User: The target is a bacterial cyclophilin-like domain-containing protein: MKLKITIEGNTATAILYNTPTSRDFVTMLPLTVEMDDYANTEKIFYPSRKLSVQDAPKGFNPSVGDITLYAPWGNIALFYKDFGYSNGLISLGKITSGIEYFKVKGKIAVTFELEQ
The starting design is a 76-residue minibinder: DDLDEIEAAIARLERRQEILDEEFERELRPIEDDDELDGEEKHERRLRLWRRFWDAAEDIREALRELMRERRLRRQ

The two are predicted to dock like this:
Amino acid sequence: MKLKITIEGNTATAILYNTPTSRDFVTMLPLTVEMDDYANTEKIFYPSRKLSVQDAPKGFNPSVGDITLYAPWGNIALFYKDFGYSNGLISLGKITSGIEYFKVKGKIAVTFELEQ
Amino acid sequence: DDLDEIEAAIARLERRQEILDEEFERELRPIEDDDELDGEEKHERRLRLWRRFWDAAEDIREALRELMRERRLRRQ
């Protein structure tokens, strides 16, 4: 599944894996949110409802470009730096172009939409 | 040895994160289960709860990042 992502008038692209969590995320699209920096490693936002964690592995080691869900709290995290293995972190997909638009310090307006 | 101490510190922080997550979930449940709240009201309550837990969670994550980096260097 392919995403078009608009950040402050710029365009990024991503793929979403075919998993229960990713399919549930797709049901919320199109989605416009404000994302903010967390721990200087990721942009996060909190969806308006809980996403499915069906069949999710125990954890994940994120890399630059990973789009993830932190299951215990229900936030989406998009990594622009590596971190380390994190229990409860679920991979949704990965940025394929335009990661640089997420490295802007501070809050950003982001629109996620499924590309047809 | 030093690696054993780092592993123990990581385990303690991971346990603290688990406790924090359990507390968050315990406070979240009554918001989710309240039939008197509509979807927008539930979301506003969830956001306030997330904000209350934010600083403690960020502190744990930062400390874990530092220890995991140190562990990686020592395993080389």
How does it sit on the target?

Advisor: Its second helix makes most of the contacts, running from the target's Y46 and S48, past I44, Y38 and A39, to F83 and G84. The first helix meets the target's Y70, P72 and W73. All structures and binding changes here are computed, and none is confirmed by measurement.

User: The binder's D21 hydrogen-bonds to the target's Y70 and W73 and rests against P72. Rate D21->N for predicted binding: helps, hurts, or neutral?

Advisor: Neutral. N21 keeps the same contacts, which suggests that hydrogen bonding matters more here than charge. The parent sequence, meaning the best design so far, keeps D21.

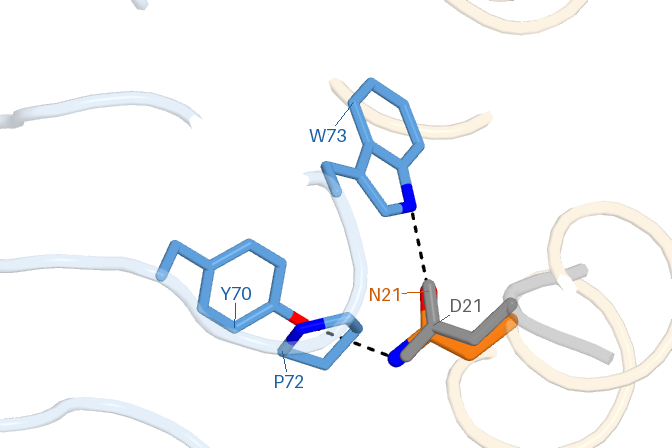
D21->N beside the target's Y70, P72 and W73, with the old side chain gray, the new one orange and target residues blue. Here and below, any dashes link polar atoms that lie close in one sampled model; the discussion ignores those that don't recur across predictions.

User: The binder's F24 lies against the target's W73. How would F24->D change the modelled interaction?

Advisor: It would weaken it greatly, and the variant has no reliable placement on the target. A small, charged carboxylate is probably a poor substitute for a phenyl ring against tryptophan. F24 stays.

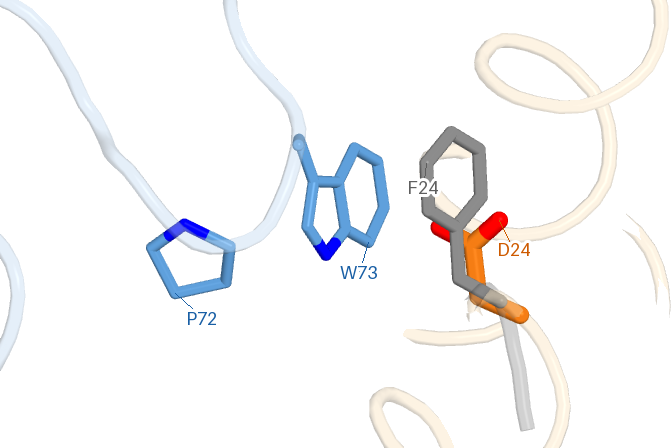
F24->D, laid onto the parent's pose, near the target's P72 and W73.

User: The binder's L20 also touches W73. Is the L20->Q variant predicted to be the better binder?

Advisor: No, it is predicted comparable. Q20 only grazes W73, so this contact seems peripheral. L20 is retained.

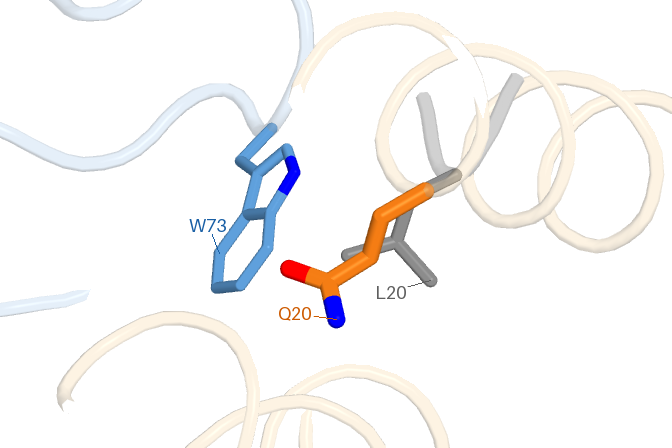
L20->Q beside the target's W73.

User: On the second helix, R61 contacts the target's Y38, A39 and F83 and forms a salt bridge with E42. Does R61->H help, hurt, or leave predicted binding alone?

Advisor: It helps. H61 keeps those neighbours, lying against E42 and hydrogen-bonding to it, while the binder's L64 gains contact with F83. A compact ring may fit between the aromatics better while still satisfying the acid. H61 joins the parent sequence.

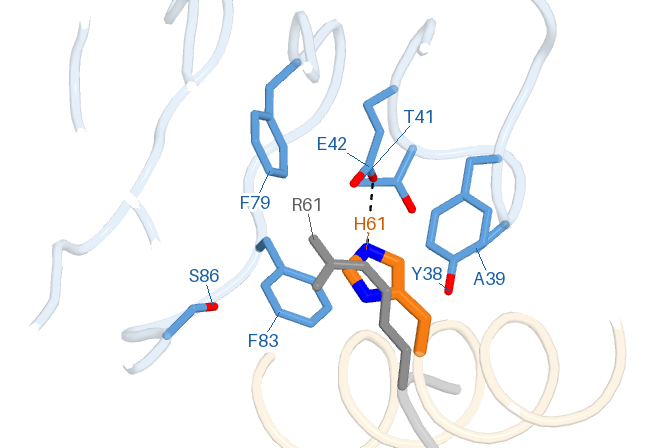
R61->H among the target's Y38, A39, E42 and F83.

User: The binder's R46 hydrogen-bonds to the backbone of the target's S48. What would R46->K do to predicted binding?

Advisor: It would weaken it sharply, leaving no dependable pose. Lysine keeps the charge, so arginine's reach and flat hydrogen-bonding group are likely what count. R46 stays.

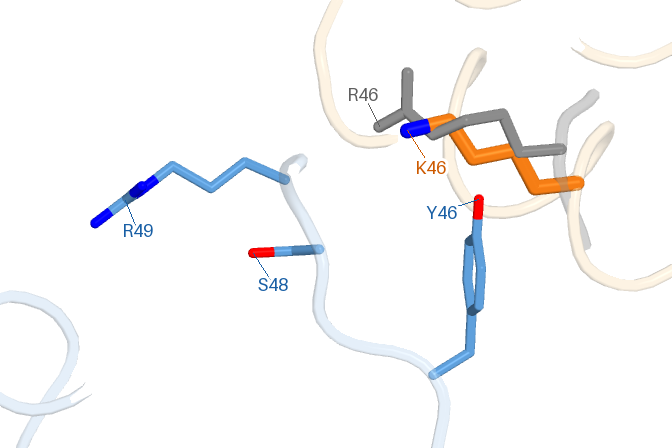
R46->K near the target's Y46, S48 and R49.

User: H61 now sits among the target's Y38, A39 and F83, bonded to E42. Is H61->N predicted to bind better?

Advisor: No, far worse, and its position on the target is uncertain. Asparagine can hydrogen-bond, but may be too small to fill a site that accepts histidine or arginine. H61 remains.

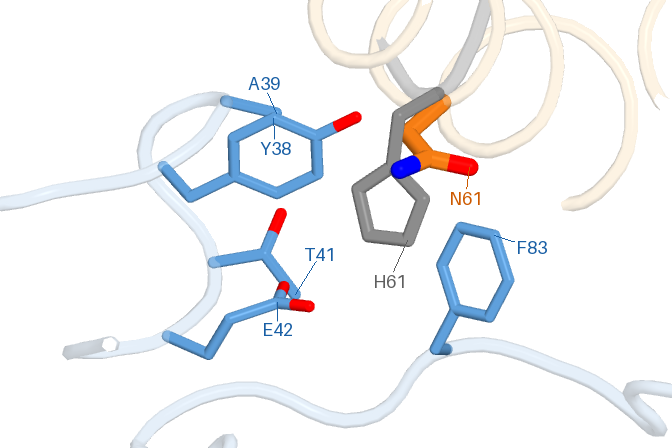
H61->N, overlaid on the parent's pose, with the target's Y38, E42 and F83.

User: The binder's H43 touches the target's Y46 and S48, and in the current parent its W50 touches I44 and W73. How do you rate H43->Y/W50->F for predicted binding?

Advisor: It helps. Y43 adds contact with P47 and a hydrogen bond to the Y46 backbone. F50 meets Y46 and N75 as well as I44 and W73, though the binder's L20 leaves W73. Both rings may fit this surface better, but the credit cannot be divided. Both enter the parent sequence.

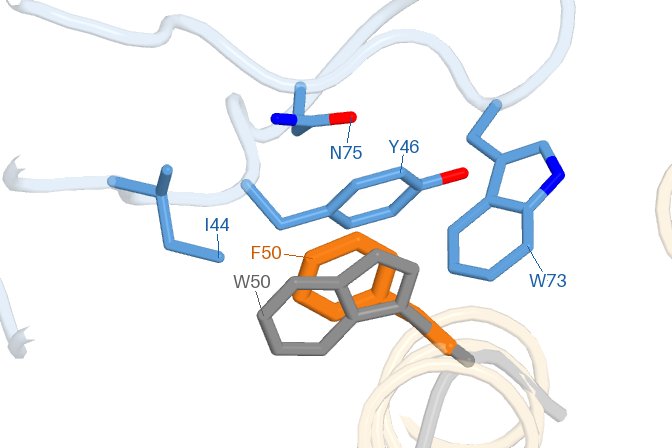
W50->F among the target's I44, Y46, W73 and N75.

User: The binder's R65 hydrogen-bonds to the target's T41, lies against T41 and F83, and sits near the like-charged K81. How would R65->I change the modelled interaction?

Advisor: It would weaken it greatly. I65 still touches T41 and F83 but cannot make the side-chain hydrogen bond. The binder's H61 bonds to T41 and loses its packing against E42, and its R72 lets go of the F83 backbone. Arginine's polar contacts seem to outweigh any repulsion from K81, so it stays.

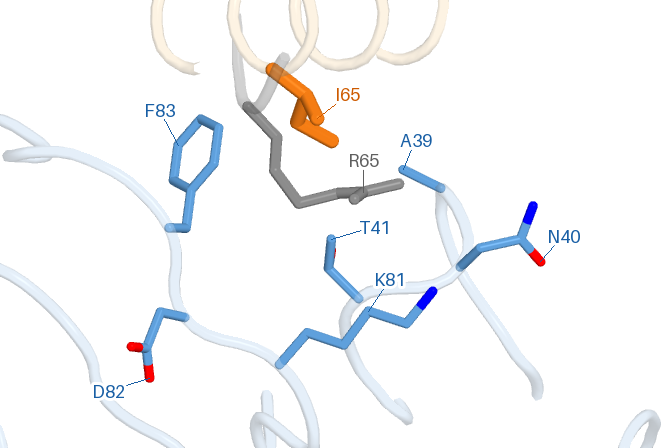
R65->I near the target's T41, K81 and F83.

User: Replacing that same arginine beside T41 and F83, is R65->M predicted to be the better binder?

Advisor: No, worse, though less so than isoleucine. M65 reaches T41, K81 and F83, but the T41 bond is lost, and H61 and R72 change as before. A long, flexible chain probably mimics arginine's stem without replacing its tip. R65 is kept.

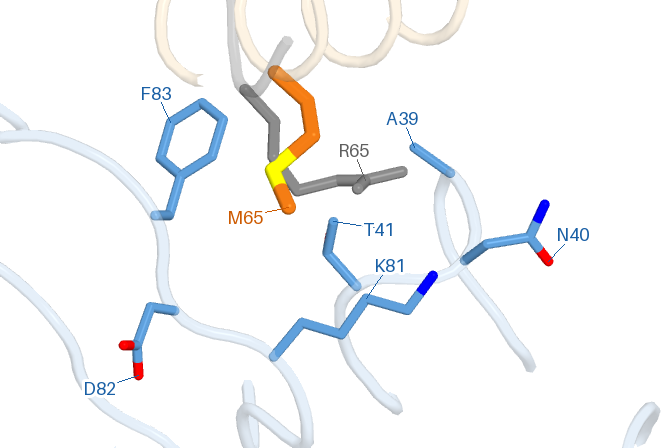
R65->M near the target's T41, K81 and F83.

User: The binder's M68 rests on the target's F83 and G84. Rate M68->F: is it predicted to help, hurt, or be neutral?

Advisor: It helps greatly. F68 has the same partners, and the binder's R65 gains contact with K81. A flat ring plausibly covers F83 and the exposed backbone at glycine better than a flexible chain. The parent sequence takes F68.

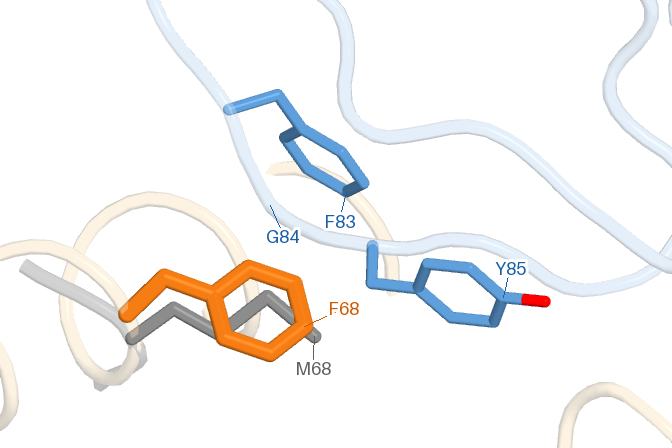
M68->F against the target's F83, G84 and Y85.

User: The binder's E58 lies along the target's Y38 and A39, hydrogen-bonding to Y38 through its own backbone and also to the backbone of A39. How would E58->T affect predicted binding?

Advisor: It would weaken it. T58 touches only A39, without those hydrogen bonds. Threonine is probably too short, and its branching is less suited to a helix. E58 stays.

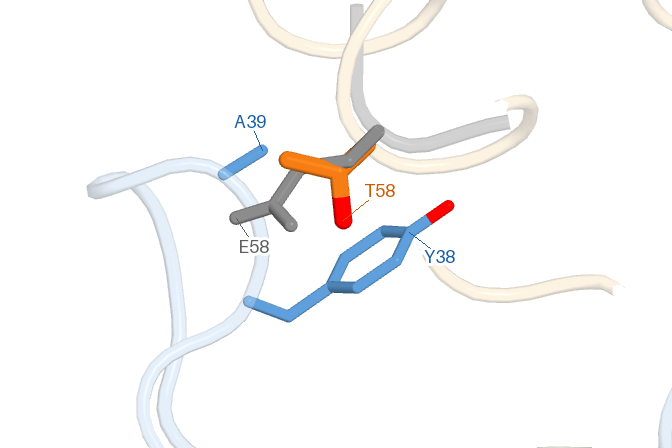
E58->T beside the target's Y38 and A39.

User: With F68 covering the target's F83 and G84, is F68->L predicted to bind better?

Advisor: No, far worse. L68 touches the same residues, so the list of partners does not explain it. Since methionine also trails phenylalanine, the site seems to favor a broad aromatic face over hydrophobicity alone. F68 remains.

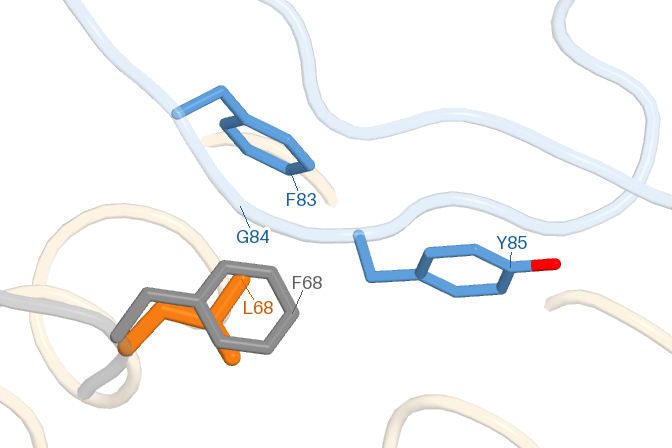
F68->L against the target's F83, G84 and Y85.

User: The binder's L47 touches the target's Y46, and its L64 touches F83. What is the predicted rating for L47->Y/L64->V?

Advisor: It hurts badly. Both keep their partners, while the binder's E62 gains contact with A39 and R65 loses a hydrogen bond to the A39 backbone. Tyrosine may be too bulky or valine too short, but neither can be singled out. Both leucines stay.

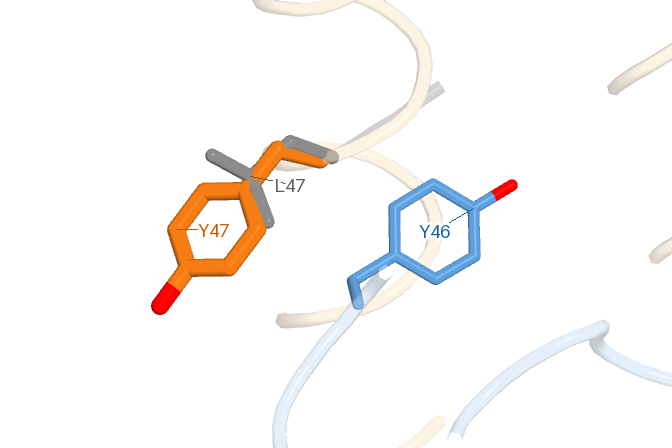
L47->Y beside the target's Y46.

User: The binder's F50 sits among the target's I44, Y46, W73 and N75, and its R72 hydrogen-bonds to the F83 backbone. How would F50->W/R72->E change the modelled interaction?

Advisor: It would weaken it. W50 adds contact with F45 and a hydrogen bond to N75, but E72 has no lasting hold on the target. Losing arginine's backbone bond could be responsible, although the larger ring may also contribute. Neither mutation is kept.

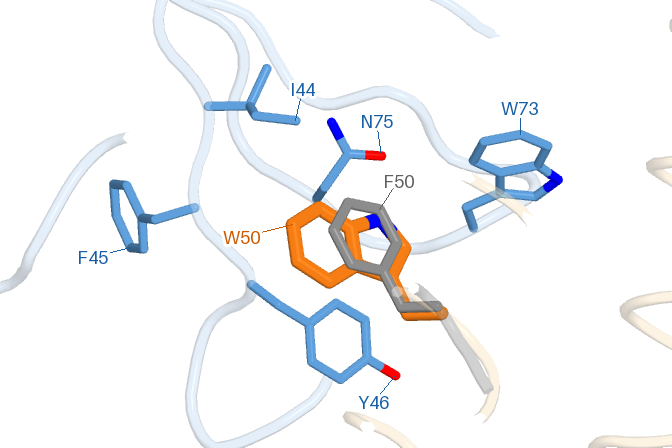
F50->W among the target's I44, F45, Y46, W73 and N75.

User: Changing only R72, with its bond to the F83 backbone, is R72->Y predicted to be the better binder?

Advisor: No, worse. Y72 also makes no consistent contact, which supports a role for a long hydrogen-bond donor here. R72 stays.

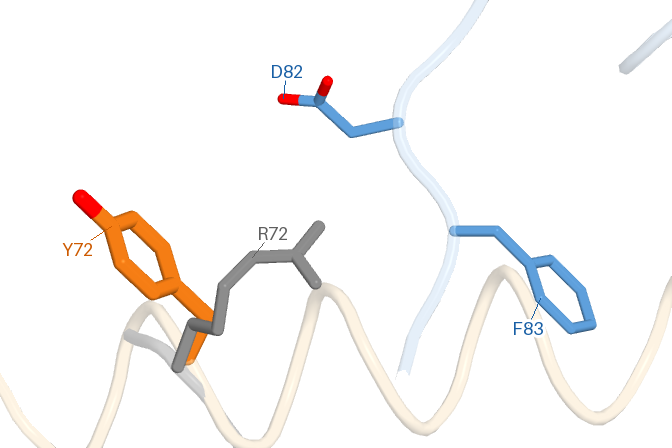
R72->Y near the target's D82 and F83.

User: The binder's E58 contacts the target's Y38 and A39, and its H61 contacts those plus E42 and F83. Is E58->D/H61->R predicted to help, hurt, or be neutral?

Advisor: It hurts greatly. D58 keeps the bond to the A39 backbone but loses the one to Y38. R61 restores the E42 salt bridge, yet neither residue nestles against A39, and the binder's L47 and F50 leave Y46. Shortening position 58 and giving up histidine may both cost something, as earlier designs suggest. The parent sequence is unchanged.

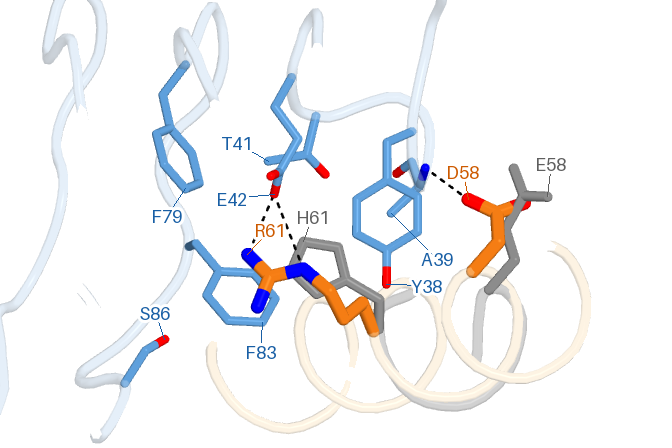
E58->D/H61->R near the target's Y38, A39, E42 and F83.

User: The binder's W54 touches the target's D36, Y38 and I44, and its backbone hydrogen-bonds to Y38. What would W54->V do to predicted binding?

Advisor: It would strengthen it greatly. V54 gives up D36 and the hydrogen bond, keeps Y38 and I44, and gains W73. Tryptophan may be too bulky here, with valine letting the helix settle more snugly. V54 joins the parent sequence.

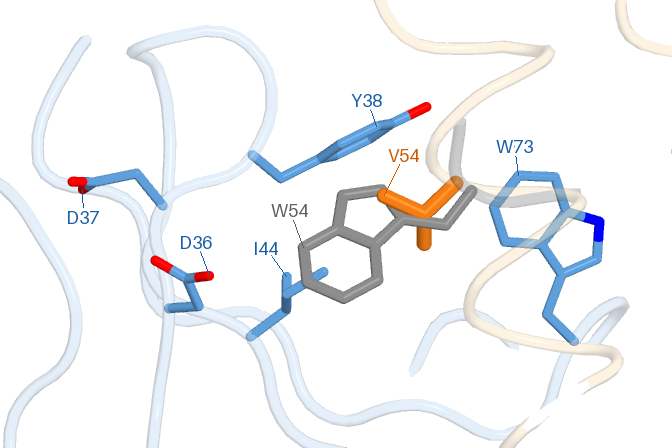
W54->V among the target's D36, Y38, I44 and W73.

User: In this parent, R65 hydrogen-bonds to the target's T41 and the backbones of A39 and N40, and touches K81 and F83. Is R65->I predicted to bind better in this setting?

Advisor: No, far worse again. I65 touches T41 and F83 without any of those bonds, and the binder's H61 loses its packing against E42. The loss of that polar network is the likely cause. R65 stays.

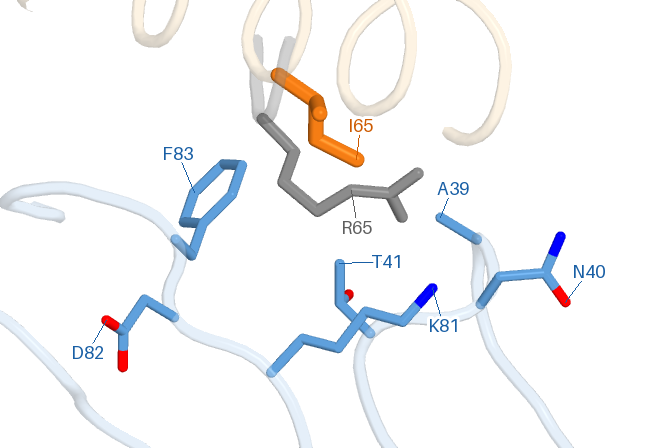
R65->I near the target's A39, N40, T41, K81 and F83.

User: Which design is best overall, and what does this target want?

Advisor: The best carries H43->Y/W50->F/W54->V/R61->H/M68->F and is predicted to bind far better than the start, with a confidently modelled interface. Its sequence is: DDLDEIEAAIARLERRQEILDEEFERELRPIEDDDELDGEEKYERRLRLFRRFVDAAEDIHEALRELFRERRLRRQ

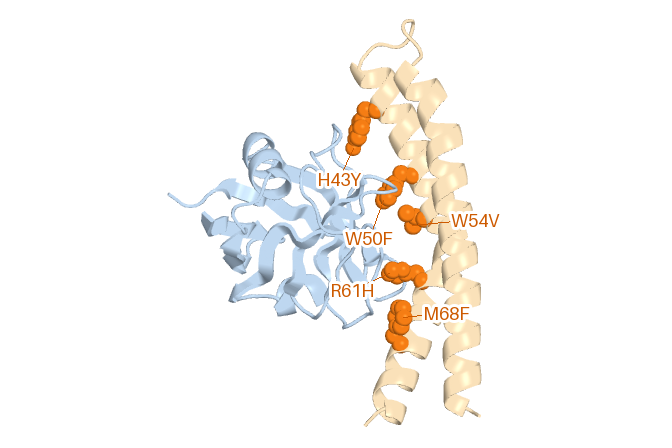
The final complex, with the target pale blue, the binder pale orange and side chains that differ from the start as orange spheres.

The predictions favor aromatic rings at binder position 24 against the target's W73 and at 68 against F83 and G84. They favor a small hydrophobic residue at 54, between Y38, I44 and W73, and histidine at 61 beside E42. Y43 and F50, flanking the target's Y46, are favored as a pair.

Long polar side chains appear to hold the target's backbone: R46 at S48, E58 at A39, R65 at A39 and N40, and R72 at F83. On the first helix, position 20 tolerates glutamine and 21 asparagine.

The predictions argue against replacing those arginines, even with lysine at 46, and against shortening 58. They also disfavor aspartate at 24, tryptophan at 54, asparagine at 61, leucine at 68 and the L47->Y/L64->V combination.